# Fitting a nanobody to a ridge of strands and loops

How does a binder hold a surface where small, greasy side chains lie beside charged loops? It has to cover the nonpolar parts without stranding polar groups that were comfortable in water. That was the problem posed by this site on a deazaflavin-dependent oxidoreductase of the nitroreductase family, from Chloroflexota. All structures and outcomes here are model predictions, plausible but untested by experiment.

The target: MWFNPIITELLRSPFHAFISKNMMLITFTGRKSGKSFTTPTNYVRDGEDLFVISYRHRTWWKNLRDGAPVTMRLAGKDCAGIGQVFEDDRSVTDNLLAYLEKVPQVAKYMQVRLDPAGLPELEDVARAARDKVVVRIQVDRKEA

The starting nanobody: EVQLVESGGGLVQAGGSLRLSCVASGINANLDFMAWYRQPPGNERDWVATIVGSLTAYADSVKGRFTVSRDNAKNTLYLQMNSLEPEDTATYYCWDYLSSIWGQGTLVTVSS

This is the structural model for those sequences.
């Protein structure tokens, strides 16, 4: 998942519309190495912000702690942003709940049941949060 | 090659204000992706604020009291620090993410 050259080329091409609704390229600086890293990732938009969910055992999101600058290829455009990482169980649960309320069809892949109103069951969200972190990205506005 | 020089530190009473400056120099110096960090005596560097384009973000401990800004005509990044507290005592550094360059730091001491 952390790298797929076919997906990367599609996101950079004029054909990005086939996949770019749900995927972007994110570029950040490795905190220890100082080197630039680019990876495709899924996202969900929340107003001007983006949600990105990662498994806690992955290492890439650690580079986005403490308001880390990022650049992105988002919906066919290059833009800049600031990342924020939520790591503690409470914060992850709250953010994962907000995420799944926007994309309830993803809940089953995290073994989160939906109630009759289509809302995620909180106990299931709390369990799913234990092996995840949430990255929120503020996106700099480009053009009016 | 980019160089960063911080200035504006000094001794200030609790409740006071200071404005720190970080002047960037060198070919292609760019203030688009900048941050302020601080290192309290005997501690590790802590993040303070980040500025990317028009976006800003702040550590919880300084939010509402500190403001980061830039003046591109002067290649200068600023940190306006208001309502200073003794726990704000630290050496303050600016950081350029694009070049991975730190400045040399400016000491801020906040007395009771």

Numbering runs sequentially along each chain, without an antibody scheme. The target offered Pro69, Ala80, Gly81, Ile82 and Gln138 on strands, and Asp66, Gly67, Asp140, Arg141 and Lys142 in loops. The nanobody met them mainly through CDR2. Each candidate was compared with the baseline, the best design up to that point.

## G53K

Carrying G53K, the nanobody was predicted to be a stronger binder than the starting design. Its Gly53, in CDR2, had only grazed the target's Asp140, whereas lysine packed against both Ala80 and Asp140. The long side chain plausibly covered bare surface while bringing positive charge near an acid, although no salt bridge appeared. This became the baseline.

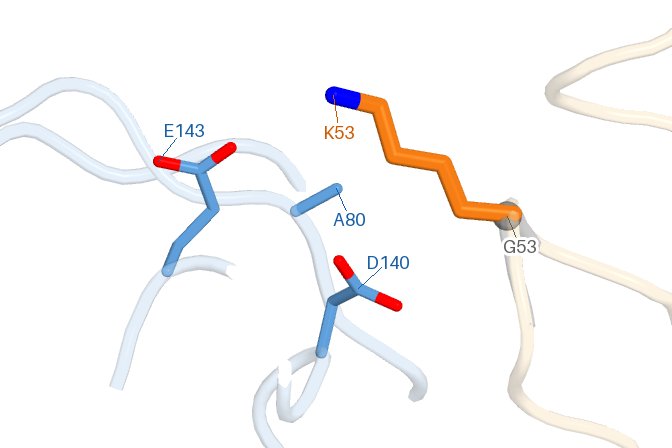
G53K beside the target's Ala80, Asp140 and Glu143, with the old side chain gray, the new one orange and target residues blue. The close-ups each come from a single predicted structure, whose polar contacts are dashed; only those that persist from model to model count as bonds in the text.

## S54D

The modelled grip of the S54D variant neither tightened nor loosened. Next door in CDR2, Ser54 had hydrogen-bonded to the target's Asp140, and aspartate put like charges close together instead. A new backbone hydrogen bond from the binder's Thr56 to the target's Gln138 may have compensated. The baseline stood.

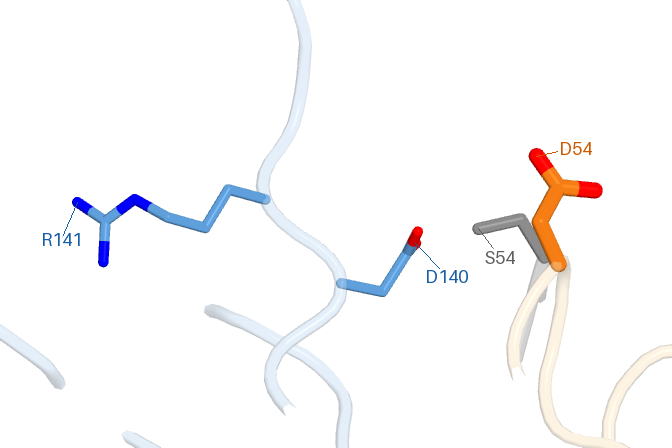
S54D near the target's Asp140 and Arg141.

## Y97N

All told, the Y97N variant was expected to bind far more weakly. Tyr97, in CDR3, had rested on the target's Thr29 and Pro69. With asparagine, the model could not place the binder reliably. A small polar amide was probably a poor substitute for a ring lying against proline.

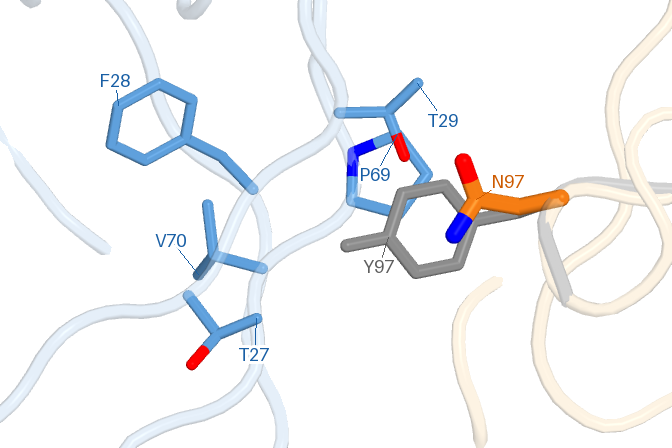
Y97N laid onto the baseline's pose, near the target's Thr29 and Pro69.

## Y97F

With Y97F made, the binder was predicted to bind equally well. Phenylalanine kept the contact with the target's Pro69 and gave up Thr29. Read alongside asparagine, this suggested that the ring mattered and the hydroxyl was dispensable. The baseline kept tyrosine.

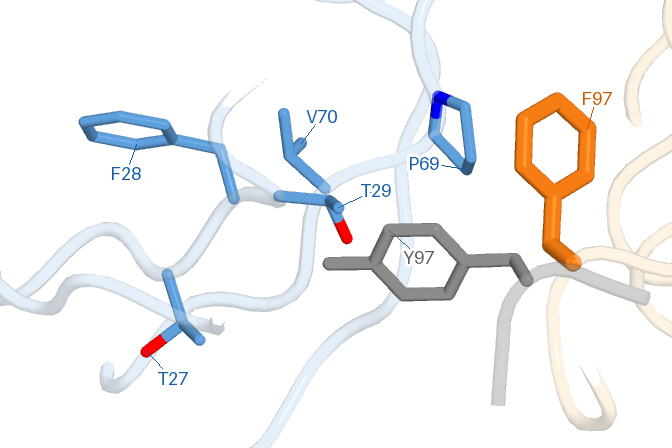
Y97F beside the target's Thr29 and Pro69.

## F33L

After F33L, computed binding was about as before. In CDR1, Phe33 had leaned on the target's Thr71 and Ala80, while leucine reached Pro69 instead, and several CDR2 contacts shifted. Apparently this position did not require an aromatic ring. The edit was not kept.

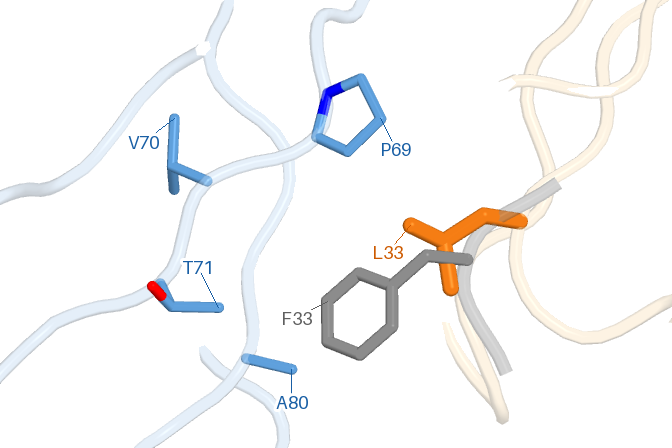
F33L among the target's Pro69, Thr71 and Ala80.

## M34A/S54G

The binder bearing M34A/S54G was predicted to stick worse than the baseline. Position 34, in CDR1, had no steady target contact with either residue. Gly54 lost serine's hydrogen bond to the target's Asp140, and the binder's Lys53 stopped packing there too. That loosening could explain the result, but so could removing methionine's bulk from the nanobody's own fold.

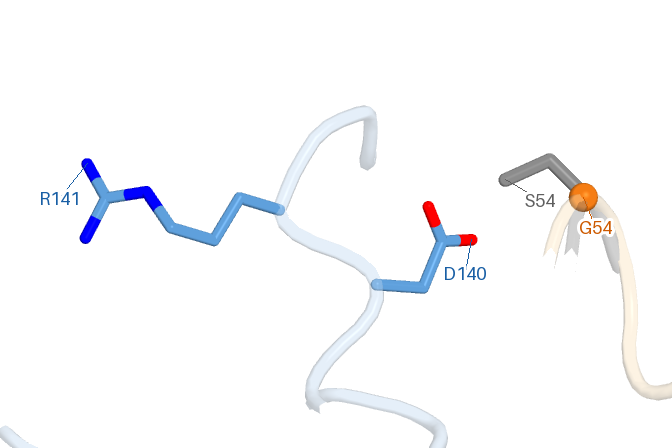
S54G near the target's Asp140 and Arg141.

## L55E

Carrying L55E, the nanobody was probably a far weaker binder, by the model's account. Leu55, in CDR2, had nestled against the target's Gly81, Ile82, Gln138, Val139 and Asp140. Glutamate left no trustworthy complex to inspect. It would presumably have pushed a negative charge onto a largely nonpolar patch, right beside another acid.

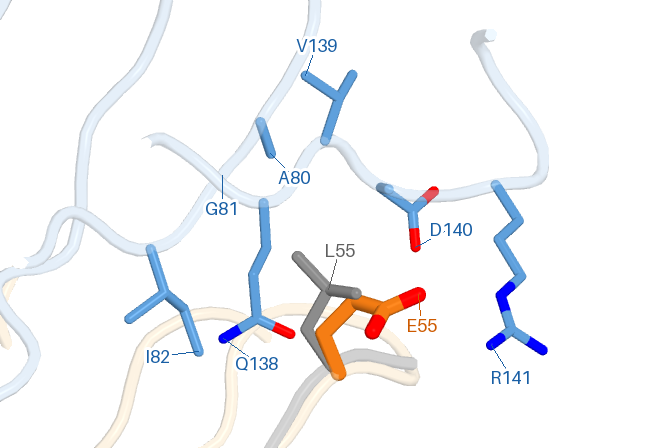
L55E laid onto the baseline's pose, against the target's Gly81, Ile82 and Gln138 through Asp140.

## K53R/Y97F

The predicted grip of the K53R/Y97F variant was essentially unchanged. Arginine packed on the target's Ala80 and Asp140, as lysine had, and phenylalanine added Phe28 to tyrosine's partners, Thr29 and Pro69. Since Y97F alone had been neutral, either long basic residue seemed acceptable at 53. Neither edit was retained.

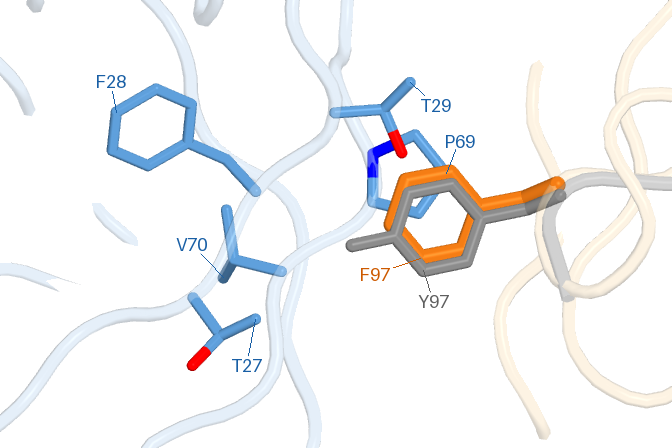
Y97F beside the target's Phe28, Thr29 and Pro69.

## L55P

All told, the L55P variant bound far more weakly in the prediction. Leucine's seat between the target's Ile82 and Asp140 gave way to an uncertain binding arrangement. Proline is nonpolar, but it has less reach and constrains the backbone, so greasiness alone was apparently insufficient.

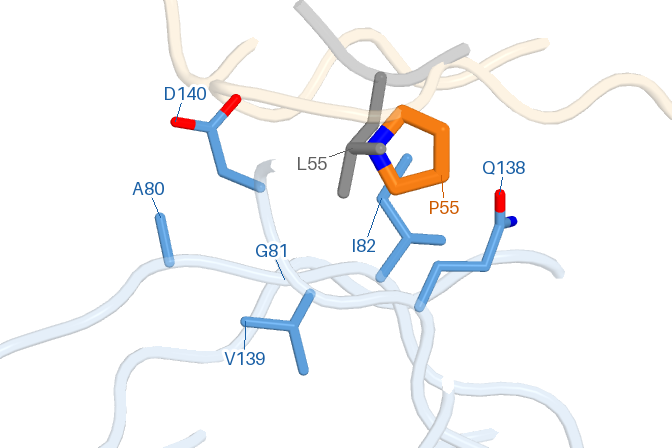
L55P laid onto the baseline's pose, near the target's Gly81, Ile82 and Val139.

## F33L/T50D

With F33L/T50D made, the binder was expected to bind much worse. Phe33 had touched the target's Thr71 and Ala80. Thr50, in CDR2, had hydrogen-bonded to the backbone of the target's Gly67 and packed on Pro69 and Ile82. No dependable pose emerged for the variant. Because F33L alone had been tolerated, suspicion fell on aspartate, a charge that would be costly to bury there.

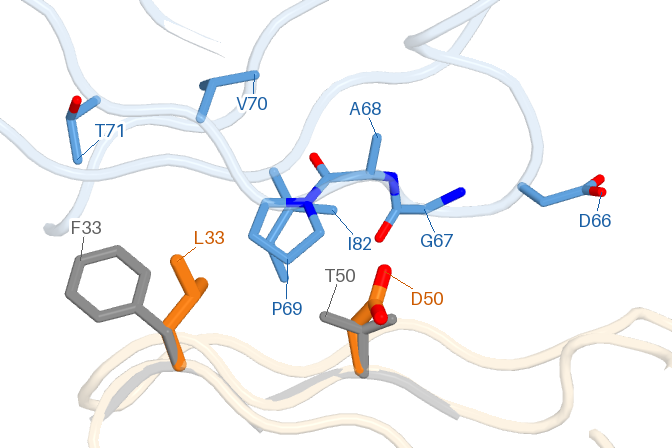
F33L/T50D laid onto the baseline's pose, near the target's Gly67, Pro69, Thr71 and Ile82.

## K53Y/S54H

After K53Y/S54H, the modelled binder held on more loosely. Tyrosine preserved lysine's packing on the target's Ala80 and Asp140, but without the charge. Histidine lost serine's hydrogen bond and merely brushed Asp140 and Lys142, while the binder's Val52 came off Ala80 and Gly81. Either edit could have been responsible.

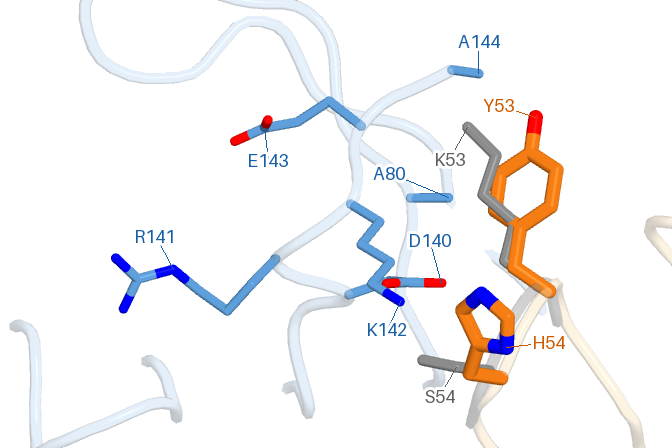
K53Y/S54H near the target's Ala80, Asp140 and Lys142.

## T50I

The binder bearing T50I was computed to stick worse than the baseline. Isoleucine, branched like threonine, kept the target's Ile82 and traded Pro69 for Ala68. Lacking a hydroxyl, however, it lost the hydrogen bond to the Gly67 backbone, which extra nonpolar bulk apparently could not repay.

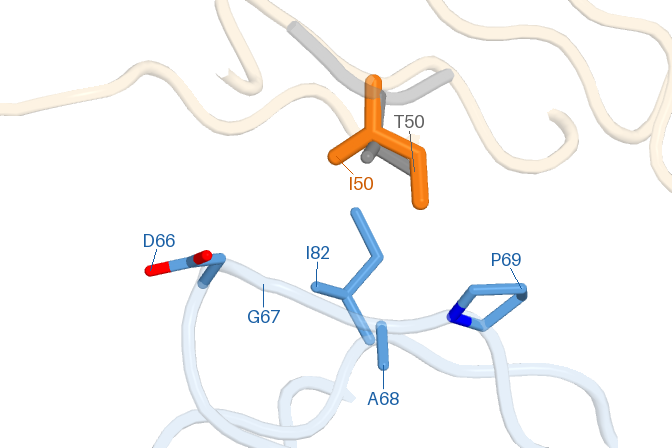
T50I among the target's Gly67, Ala68, Pro69 and Ile82.

## S54R/L98I

Carrying S54R/L98I, the nanobody was predicted to be a stronger binder than the baseline. Where serine had hydrogen-bonded to the target's Asp140, arginine formed a salt bridge and also hydrogen-bonded to the backbone of Arg141. The binder's Thr56 gained its backbone bond to Gln138. Position 98, in CDR3, had no consistent target contact before or after. Arginine offered the more visible explanation, but it was never tested alone. Both edits joined G53K in the baseline.

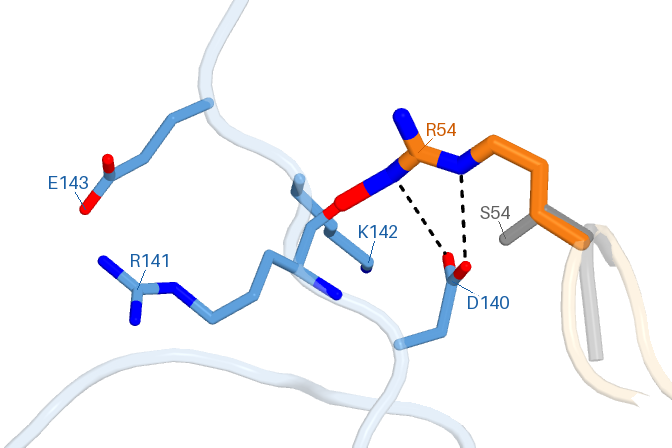
S54R beside the target's Asp140, Arg141 and Lys142.

## K53R/L55F

The expected grip of the K53R/L55F variant loosened sharply. The baseline had Lys53 on the target's Ala80 and Asp140 and Leu55 on the patch around Ile82, but the variant's position could not be pinned down. Arg53 had been tolerated earlier, though beside serine rather than another arginine. The likelier problem was a phenyl ring too large or rigid for leucine's place.

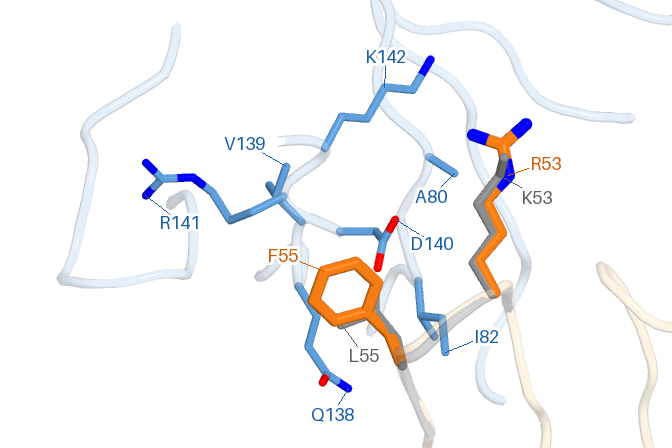
K53R/L55F laid onto the baseline's pose, near the target's Ala80, Ile82 and Asp140.

## F33R

All told, the F33R variant was predicted to bind more strongly. Phe33 had by now been packing on the target's Pro69, Thr71 and Ala80, yet arginine only skimmed Pro69. The contacts did not explain the gain. F33R entered the baseline.

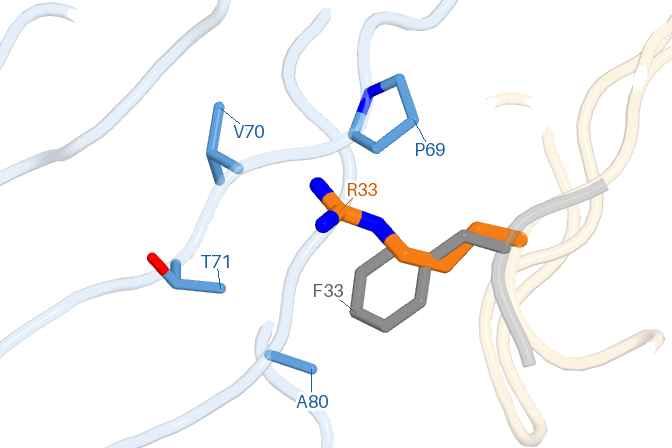
F33R near the target's Pro69, Thr71 and Ala80.

## R33L/L55Q

With R33L/L55Q made, the binder was modelled to bind far worse. Arg33's light touch on the target's Pro69 and Leu55's broad packing around Ile82 were replaced by no credible pose. Giving up arginine may have cost something, but leucine at 33 had docked before. Glutamine at 55 seemed the larger liability, suggesting that even uncharged polarity suited this patch poorly.

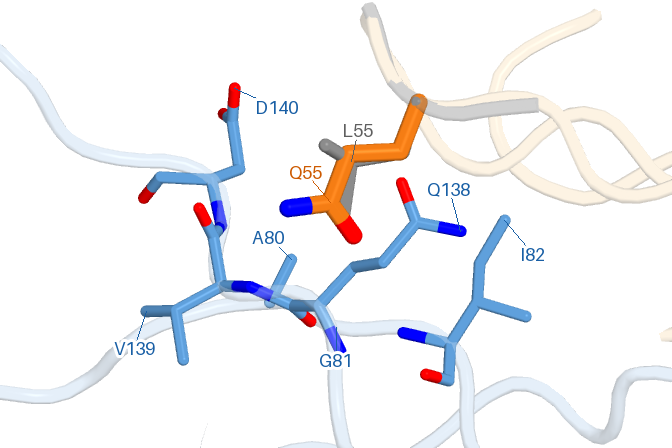
L55Q laid onto the baseline's pose, against the target's Gly81, Ile82 and Gln138 through Asp140.

## T50N

After T50N, predicted binding was much looser. Threonine had hydrogen-bonded to the target's Gly67 backbone while packing on Gly67 and Ile82. Asparagine can also donate hydrogen bonds, yet the model found no convincing placement. Together with aspartate and isoleucine, this implied a need for threonine's compact pairing of hydroxyl and methyl.

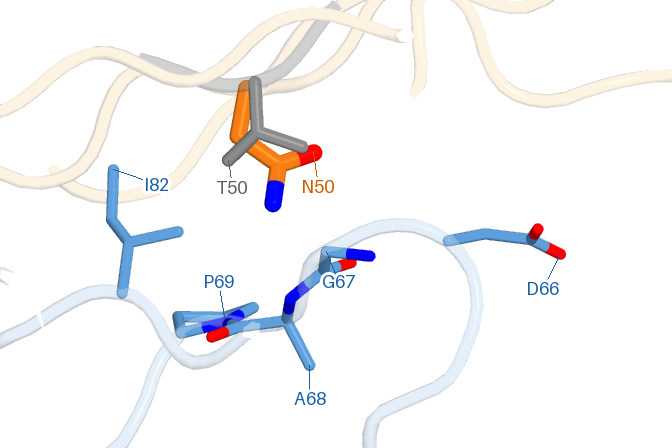
T50N near the target's Gly67, Pro69 and Ile82.

## R33M/R54W

The binder bearing R33M/R54W was expected to stick far worse than the baseline. Methionine, much like arginine, barely reached the target, grazing Pro69 and Thr71. Tryptophan packed on Lys142 but forfeited both the Asp140 salt bridge and the hydrogen bond to the Arg141 backbone. Those losses plausibly hurt, although the two edits were not separated.

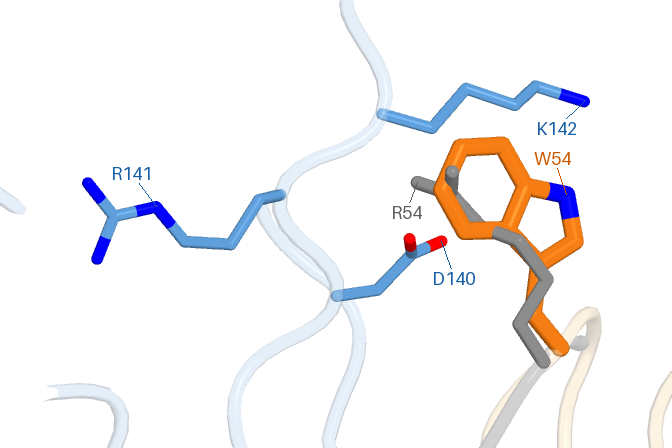
R54W beside the target's Asp140, Arg141 and Lys142.

## What this target favored

The best design carried F33R/G53K/S54R/L98I. It was predicted to bind far better than the starting nanobody, with moderate confidence in the modelled interface.

Its sequence: EVQLVESGGGLVQAGGSLRLSCVASGINANLDRMAWYRQPPGNERDWVATIVKRLTAYADSVKGRFTVSRDNAKNTLYLQMNSLEPEDTATYYCWDYISSIWGQGTLVTVSS

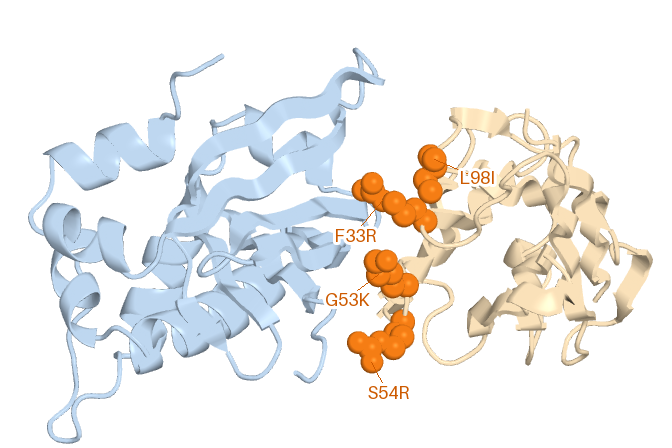
The final complex, with the target pale blue, the binder pale orange and side chains that differ from the start as orange spheres.

The predictions favored an interface carried by the binder's CDR2. Leu55 supplied a branched, nonpolar fit beside the target's Ile82, and Thr50 combined packing with a hydrogen bond to the Gly67 backbone. Long, basic side chains at 53 and 54 suited the area around the target's Asp140. An aromatic ring at 97, either tyrosine or phenylalanine, covered the target's Pro69, and arginine was preferred at 33 for reasons that stayed unclear. The binder's framework Trp47, along with Val52, Thr56 and Ala57, also made contacts but was never varied.

The predictions argued against charge, polarity, proline or a bulky ring at 55, against the replacements tried for Thr50, and against a small polar residue at 97. Glycine, histidine and tryptophan at 54 also looked unfavorable, though each was seen only alongside a second edit.